Engineer: The target is a DUF5666 domain-containing protein from Microvirgula, possibly a single domain of it. The site is a patch of strands and adjoining loops, and the binder is a nanobody.

Target: MLLIAALAGGLALPAQALPPPQAGQLLNVGADAVVAVRLDAVRRDGPSWTIWATVDEVFRAPLRRGDVIQISGFGGDRAPQVGARLVVALERRGAWWSLPSQDQAFPDSPALRAALRRG

Starting nanobody: QVQLVESGGGLVQAGGSLRLSCAASGSIRRYLQLGWYRQAPGKQRELVAAIYGRGSTSYADSVKGRFTISRDNAKNTVYLQMNSLKPGDTAVYYCNLLFRRRGSLTEYWGQGTQVTVSS

Predicted complex (target, then binder):
């Protein structure tokens, strides 16, 4: 995981403190949605996981706080943790959403959210 | 255990309307998703419309503007109003209830109701 240490930088540092690089990754991929979510449920779907999540904050999209959305395409052998909070960049797939790359989902943090609000 | 029973399917001419009902035998108050799926011969089952636990809805692009999903919690019933029907809407329609109970995902399906749209 790239630059997790940079996300832990909640210190009151000079104005030149580096923003989390994950914000650039999320904003620059041309996603249909960029949202902070809390995971409500997960289901194994072959090689991937589908999750249902509640939107906590919207940075890009025609979504609203409190919406529940279905997201396909989460990778990995371990189930995503119910209750986890993530920031994700998503592609719209008709009635549901997809995560096109694992590089488009990161743990939630105050620094990441702050950077996303500016951009 | 919840049983789901669909009704309201049948034969209808193109341009016509049908309303599908899905009656649940138990409470549906705590749900992540109440949904209608359809499966045409030789195709994969697809999500057509969903209501999520906080009331937001989603629709497949092919039915948006023509179909409306709704619910009556007092009757434990979910509806799908289908207007401006096309031959491509011909499929077996399935009601689906999804909820999380103590960290487990529980999913129920009805037996399906046939919708046939003649040209």
């Amino acid at each position: 995981m790239l630059l997790i240490a940079a996300l832990a930088g909640g210190l009151a540092l000079p104005a030149q403190a580096l923003p989390p690089p994950q914000a650039g990754q999320l904003l620059n991929v041309g996603a249909d949605a960029v949202v902070a979510v809390r995971l409500d449920a997960v289901r194994r779907d072959g090689p991937s996981w589908t999750i249902w999540a509640t939107v906590d904050e919207v940075f890009r999209a025609p979504l609203r706080r409190g919406d529940v959305i279905q997201i396909s395409g989460f990778g990995g052998d371990r189930a995503p943790q119910v209750g986890a909070r993530l920031v994700v960049a998503l592609e719209r797939r008709g009635a549901w959403w997809s995560l096109p790359s694992q590089d488009q989902a990161f743990p939630d943090s105050p620094a990441l959210r702050a950077a996303l609000r500016r951009g | 255990q919840v049983q789901l029973v669909e009704s309201g399917g049948g034969l209808v001419q193109a341009g016509g309307s049908l309303r599908l009902s899905c009656a649940a035998s138990g409470s549906i108050r705590r749900y992540l998703q109440l949904g209608w799926y359809r499966q045409a011969p030789g195709k994969q089952r697809e999500l057509v419309a969903a209501i999520y636990g906080r009331g937001s809805t989603s629709y497949a692009d092919s039915v948006k503007g023509r179909f409306t999903i709704s619910r009556d919690n007092a009757k434990n019933t979910v509806y799908l109003q289908m207007n401006s029907l096309k031959p491509g809407d011909t499929a077996v329609y399935y009601c689906n209830l999804l909820f999380r109970r103590r960290g487990s995902l529980t999913e129920y399906w009805g037996q399906g109701t046939q919708v046939t749209v003649s040209s």

Analyst: All structures and outcomes here are computed predictions about the interface, not measurements. Numbering is sequential along each chain, with no antibody scheme. Each trial is compared with the baseline, the best design so far.

Engineer: What happens with tyrosine in place of Arg54, in CDR2?

Analyst: Computed binding goes down. The arginine rests against the target's Gly66, while the variant cannot be placed reliably, so its contacts offer no explanation.

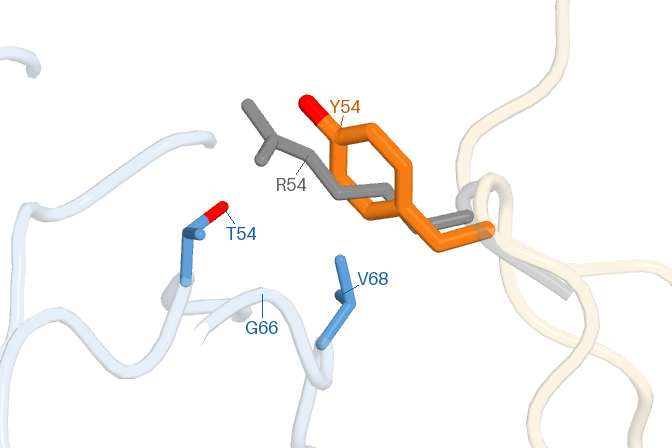
Tyrosine in place of Arg54 near target Gly66 and Val68, with the old side chain gray, the new one orange and target residues blue. These views use one predicted model apiece and draw its polar contacts as dashes; the discussion ignores those that don't recur across predictions.

Engineer: And glutamate in place of Tyr52 in CDR2, with isoleucine in place of Leu98 in CDR3?

Analyst: That is a predicted loss. The binder's Tyr52 lies against target Val68, and its Leu98 against target Trp52. The variant's pose is uncertain. Disturbing those hydrophobic contacts may be costly, but neither replacement can be singled out.

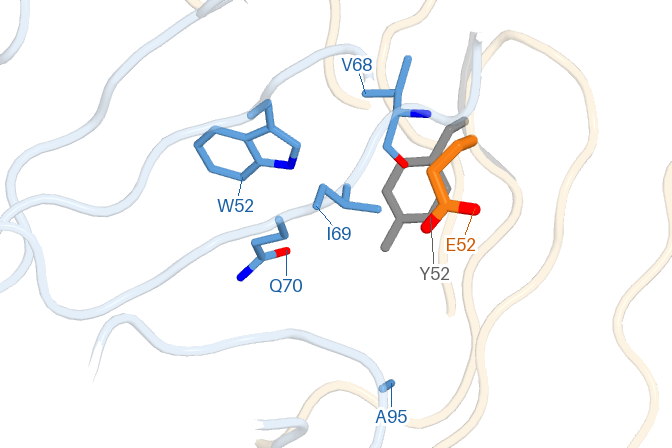
Glutamate in place of Tyr52, with target Trp52, Val68 and Gln70.

Engineer: What about asparagine in place of Ser56, in CDR2?

Analyst: Predicted binding is greatly improved, and this becomes the baseline. Serine only grazes the target's Asp67 and Val68. Asparagine settles against Asp67 and hydrogen bonds to the Val68 backbone, suggesting that its longer polar side chain has the reach this strand requires.

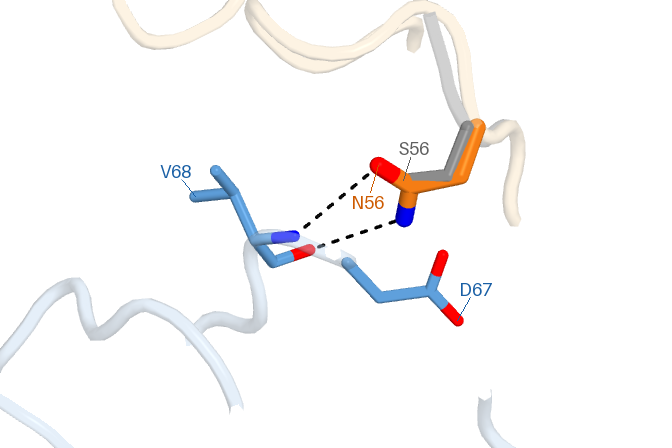
Asparagine in place of Ser56, with target Asp67 and Val68.

Engineer: How does isoleucine in place of Gln33, in CDR1, fare?

Analyst: It is a far poorer predicted binder. A hydrogen bond to target Trp52 gives way to nonpolar contact. The binder's Leu32 also leaves that tryptophan, and target Ala95 loses its packing with binder Ser58 and its backbone hydrogen bond with Tyr59. Branching close to the backbone may shift the neighbouring residues out of position.

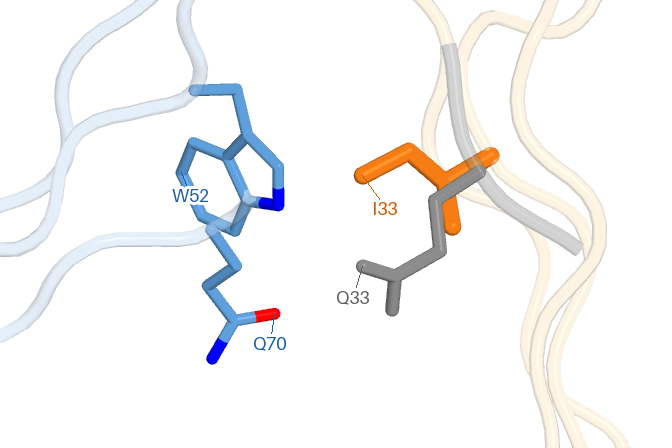
Isoleucine in place of Gln33, with target Trp52 and Gln70.

Engineer: What does leucine in place of Tyr52 do?

Analyst: It is predicted to diminish binding. In this baseline the tyrosine touches both Trp52 and Val68 of the target. Leucine keeps only Val68, although binder Arg54 gains contact with target Asp67. The broad ring probably covers this surface better.

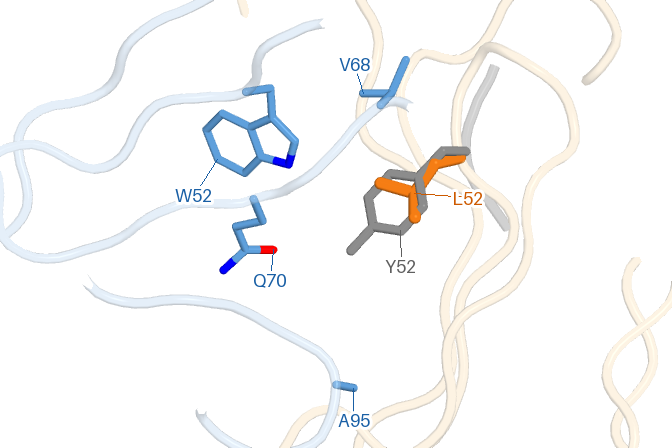
Leucine in place of Tyr52, with target Trp52 and Val68.

Engineer: And methionine in place of Gln33?

Analyst: Predicted binding is essentially unchanged, so glutamine stays. Methionine gives up the hydrogen bond to target Trp52 and merely brushes that residue and Gln70. The bond therefore seems dispensable here, which points to shape as isoleucine's problem.

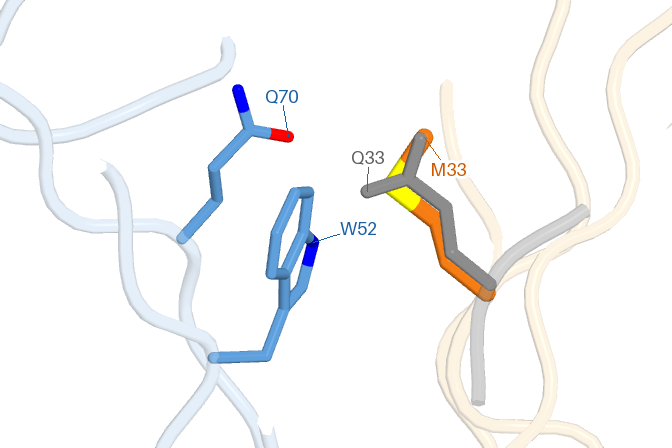
Methionine in place of Gln33, with target Trp52 and Gln70.

Engineer: In CDR3, what about glutamine in place of Glu107?

Analyst: Predicted binding is reduced. The salt bridge to the target's Arg43 becomes a hydrogen bond. Glutamate and glutamine are nearly the same size, so the missing negative charge is the likely cause.

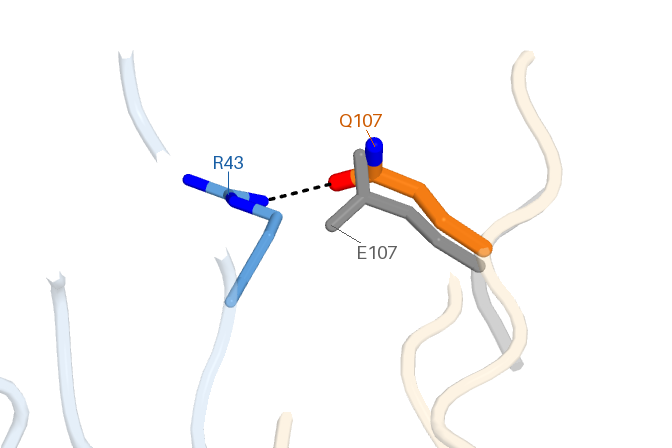
Glutamine in place of Glu107, with target Arg43.

Engineer: What follows from asparagine in place of Ser58, in CDR2?

Analyst: A large predicted loss. Both residues sit against target Ala95 and hydrogen bond to its backbone, so the contacts don't explain it. Possibly the larger side chain is hard to accommodate beside this loop.

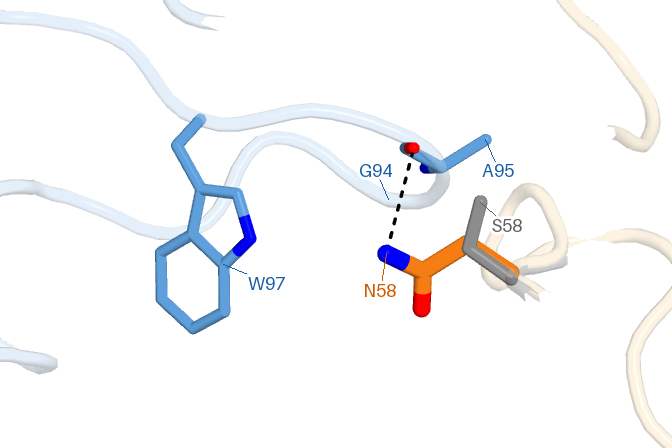
Asparagine in place of Ser58, with target Gly94, Ala95 and Trp97.

Engineer: Suppose leucine in place of Tyr52 comes with aspartate in place of Arg54?

Analyst: Computed binding goes down sharply. In the baseline, the tyrosine meets target Trp52 and Val68, and the arginine meets Gly66. The variant has no dependable pose. Leucine is already unfavorable alone, and aspartate might add repulsion from the target's Asp67, though that is conjecture.

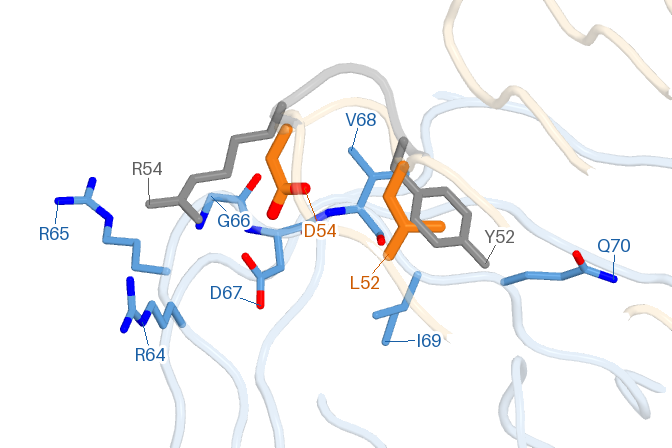
Leucine in place of Tyr52 and aspartate in place of Arg54, laid onto the baseline's pose, with target Gly66, Asp67 and Val68.

Engineer: How about tyrosine in place of Asn56?

Analyst: Predicted binding is greatly reduced. Asparagine fits against target Asp67 and bonds to the Val68 backbone, whereas the tyrosine variant's placement is unclear. A bulky ring probably cannot reproduce that close polar contact.

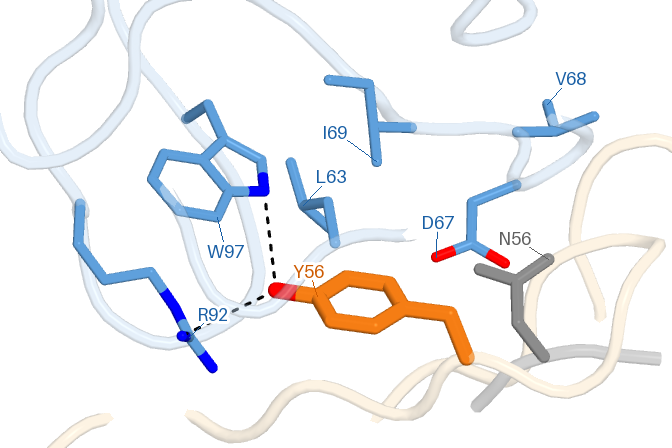
Tyrosine in place of Asn56, with target Leu63, Asp67 and Val68.

Engineer: What of serine in place of Gly55 in CDR2, together with leucine in place of Arg100 in CDR3?

Analyst: Computed binding goes up, and both replacements enter the baseline. Glycine has no steady partner, but serine's hydroxyl hydrogen bonds to target Arg64. Leucine stays against target Asp40, without arginine's bond to its backbone.

Elsewhere, the binder's Gln33 and Tyr52 gain hydrogen bonds to target Gln70, and the tyrosine also leans on it. Binder Arg54 leaves target Gly66, and binder Ser58 loses its bond to the Ala95 backbone. The new polar contacts may outweigh those lost, but the trial cannot separate the two replacements.

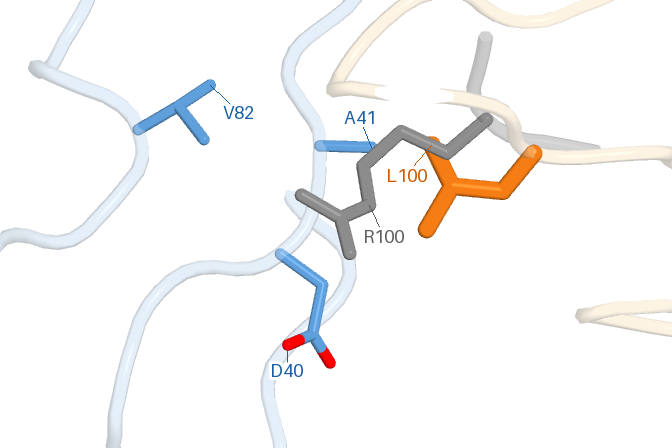
Leucine in place of Arg100, with target Asp40, Ala41 and Val82.

Engineer: And alanine in place of Asn56?

Analyst: That is a large predicted loss, with no trustworthy pose. A methyl group cannot make asparagine's hydrogen bond to the target's Val68 backbone and offers Asp67 less surface, so being small is apparently not enough.

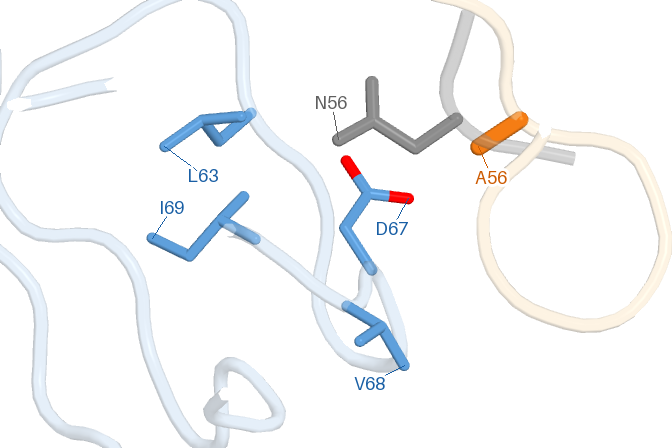
Alanine in place of Asn56, with target Asp67 and Val68.

Engineer: What does alanine in place of Leu100 do?

Analyst: Computed binding holds about level, and leucine stays. Alanine gives up contact with target Asp40 and only skims Ala41, while binder Leu32 picks up Asp40. Leucine's bulk seems to matter little at position 100.

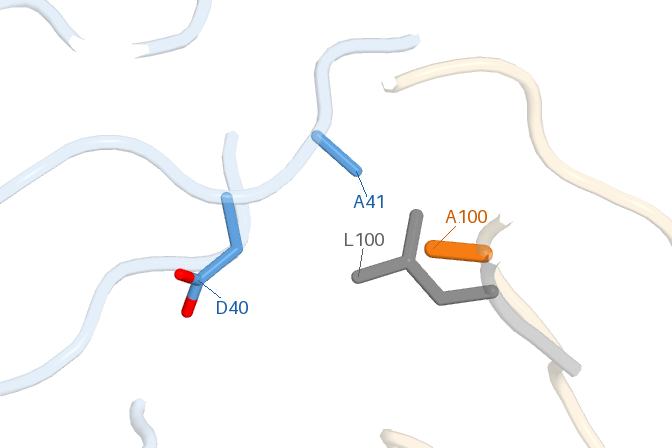
Alanine in place of Leu100, with target Asp40 and Ala41.

Engineer: How does phenylalanine in place of Tyr52 fare?

Analyst: It is predicted to diminish binding greatly. The ring still meets target Trp52, Val68 and Gln70, but the hydrogen bonds to Gln70 and the Ala95 backbone disappear, as does binder Gln33's bond to Gln70. Only a hydroxyl is removed, so that group appears to hold this polar network together.

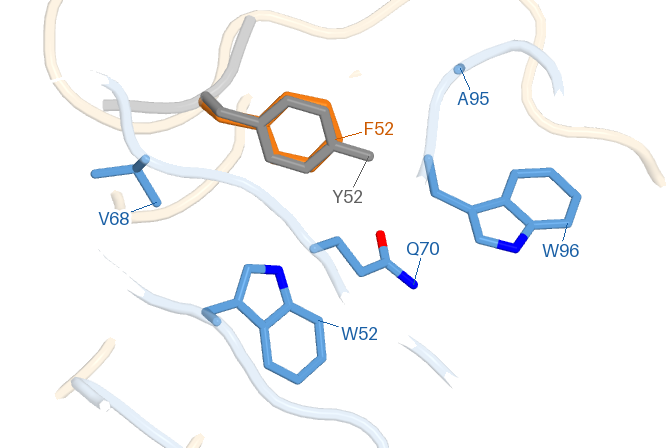
Phenylalanine in place of Tyr52, with target Trp52, Val68, Gln70 and Ala95.

Engineer: What about glycine in place of Ser58?

Analyst: This is a better predicted binder and becomes the baseline. Serine by now rests on target Ala95 without a hydrogen bond, and glycine hardly reaches it. No new contact explains the gain. Less bulk may let the target's loop sit more comfortably, which would also fit the loss with asparagine.

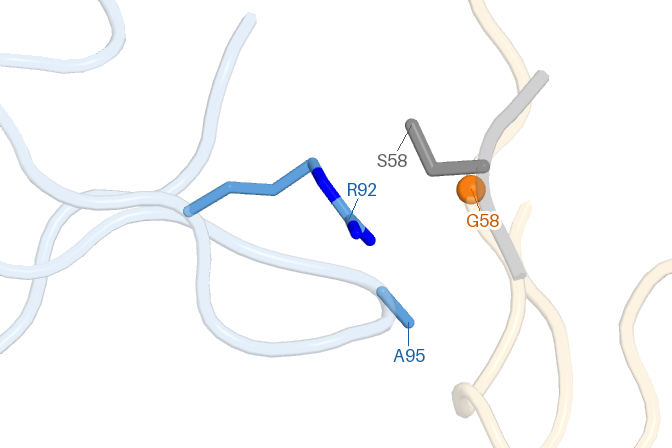
Glycine in place of Ser58, with target Arg92 and Ala95.

Engineer: And valine in place of Leu32 in CDR1, with asparagine in place of Gly53 in CDR2?

Analyst: Computed binding goes down steeply. Leucine lies against target Trp52 and Val68, while the shorter valine just brushes Val68. Asparagine goes well beyond glycine's faint touch on Val68, bonding to the target backbone at Gly66 and Val68 and pressing on Asp67 and Val68.

However, binder Tyr52 loses its contact with target Trp52 and its bond to Gln70. Binder Arg54 returns to target Gly66 but nears the target's Arg64, a like charge. These disruptions may outweigh the added bonds, though neither replacement can be blamed alone.

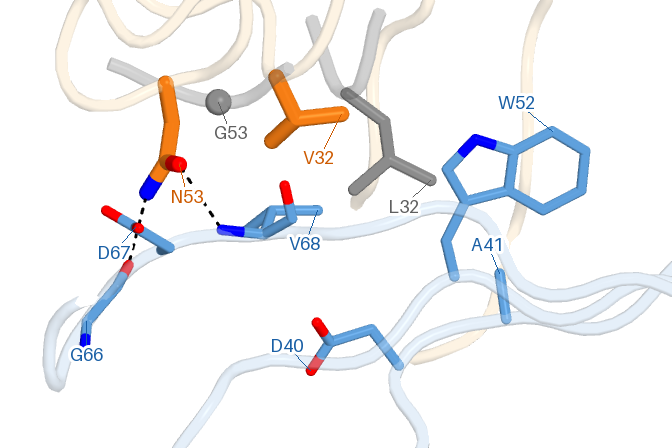
Valine in place of Leu32 and asparagine in place of Gly53, with target Trp52, Gly66, Asp67 and Val68.

Engineer: What happens with phenylalanine in place of Asn56?

Analyst: It is a much poorer predicted binder. The ring touches the target's Leu63, Asp67 and Ile69 but makes no hydrogen bond to the Val68 backbone. Extra hydrophobic contact seems a poor substitute for that bond.

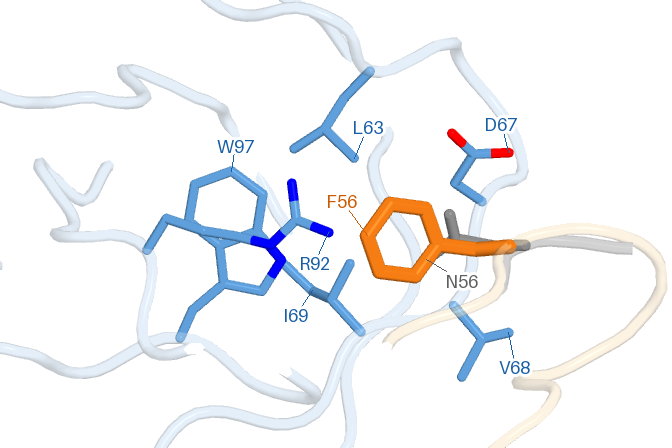
Phenylalanine in place of Asn56, with target Leu63, Asp67 and Ile69.

Engineer: Which design is best overall?

Analyst: The one with serine in place of Gly55, asparagine in place of Ser56, glycine in place of Ser58 and leucine in place of Arg100. It is a far better predicted binder than the start, and its interface is modelled with confidence.

Final nanobody: QVQLVESGGGLVQAGGSLRLSCAASGSIRRYLQLGWYRQAPGKQRELVAAIYGRSNTGYADSVKGRFTISRDNAKNTVYLQMNSLKPGDTAVYYCNLLFLRRGSLTEYWGQGTQVTVSS

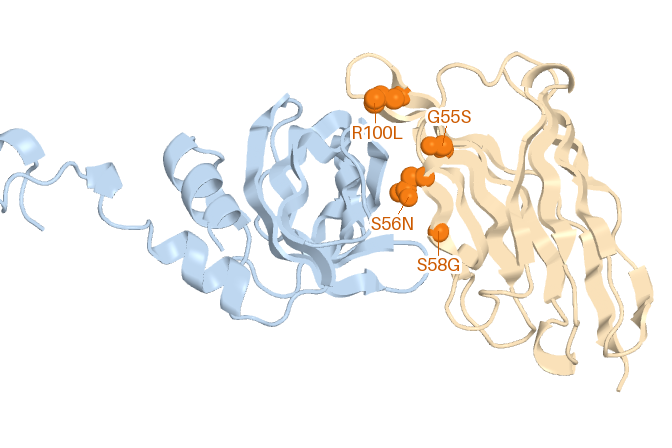
The whole final complex, with the target pale blue, the binder pale orange and side chains that differ from the start as orange spheres.

Engineer: So what does this target want from a binder?

Analyst: The predictions favor an interface carried by CDR2: asparagine at 56 to bond with the target's Val68 backbone, and tyrosine at 52, its ring against target Trp52 and Val68 and its hydroxyl reaching Gln70 and Ala95. They also favor glycine at 58, beside target Ala95, and a negative charge at 107, facing target Arg43. Binder leucines 32, 98 and 105 gather around the target's tryptophan, though no trial isolates their contributions. Position 100 accepts leucine or alanine, and 33 accepts glutamine or methionine, at least before the Gln70 bonds form.

The predictions argue against alanine or aromatic rings at 56, removing the hydroxyl or ring at 52, isoleucine at 33, tyrosine at 54, asparagine at 58 and neutralizing 107.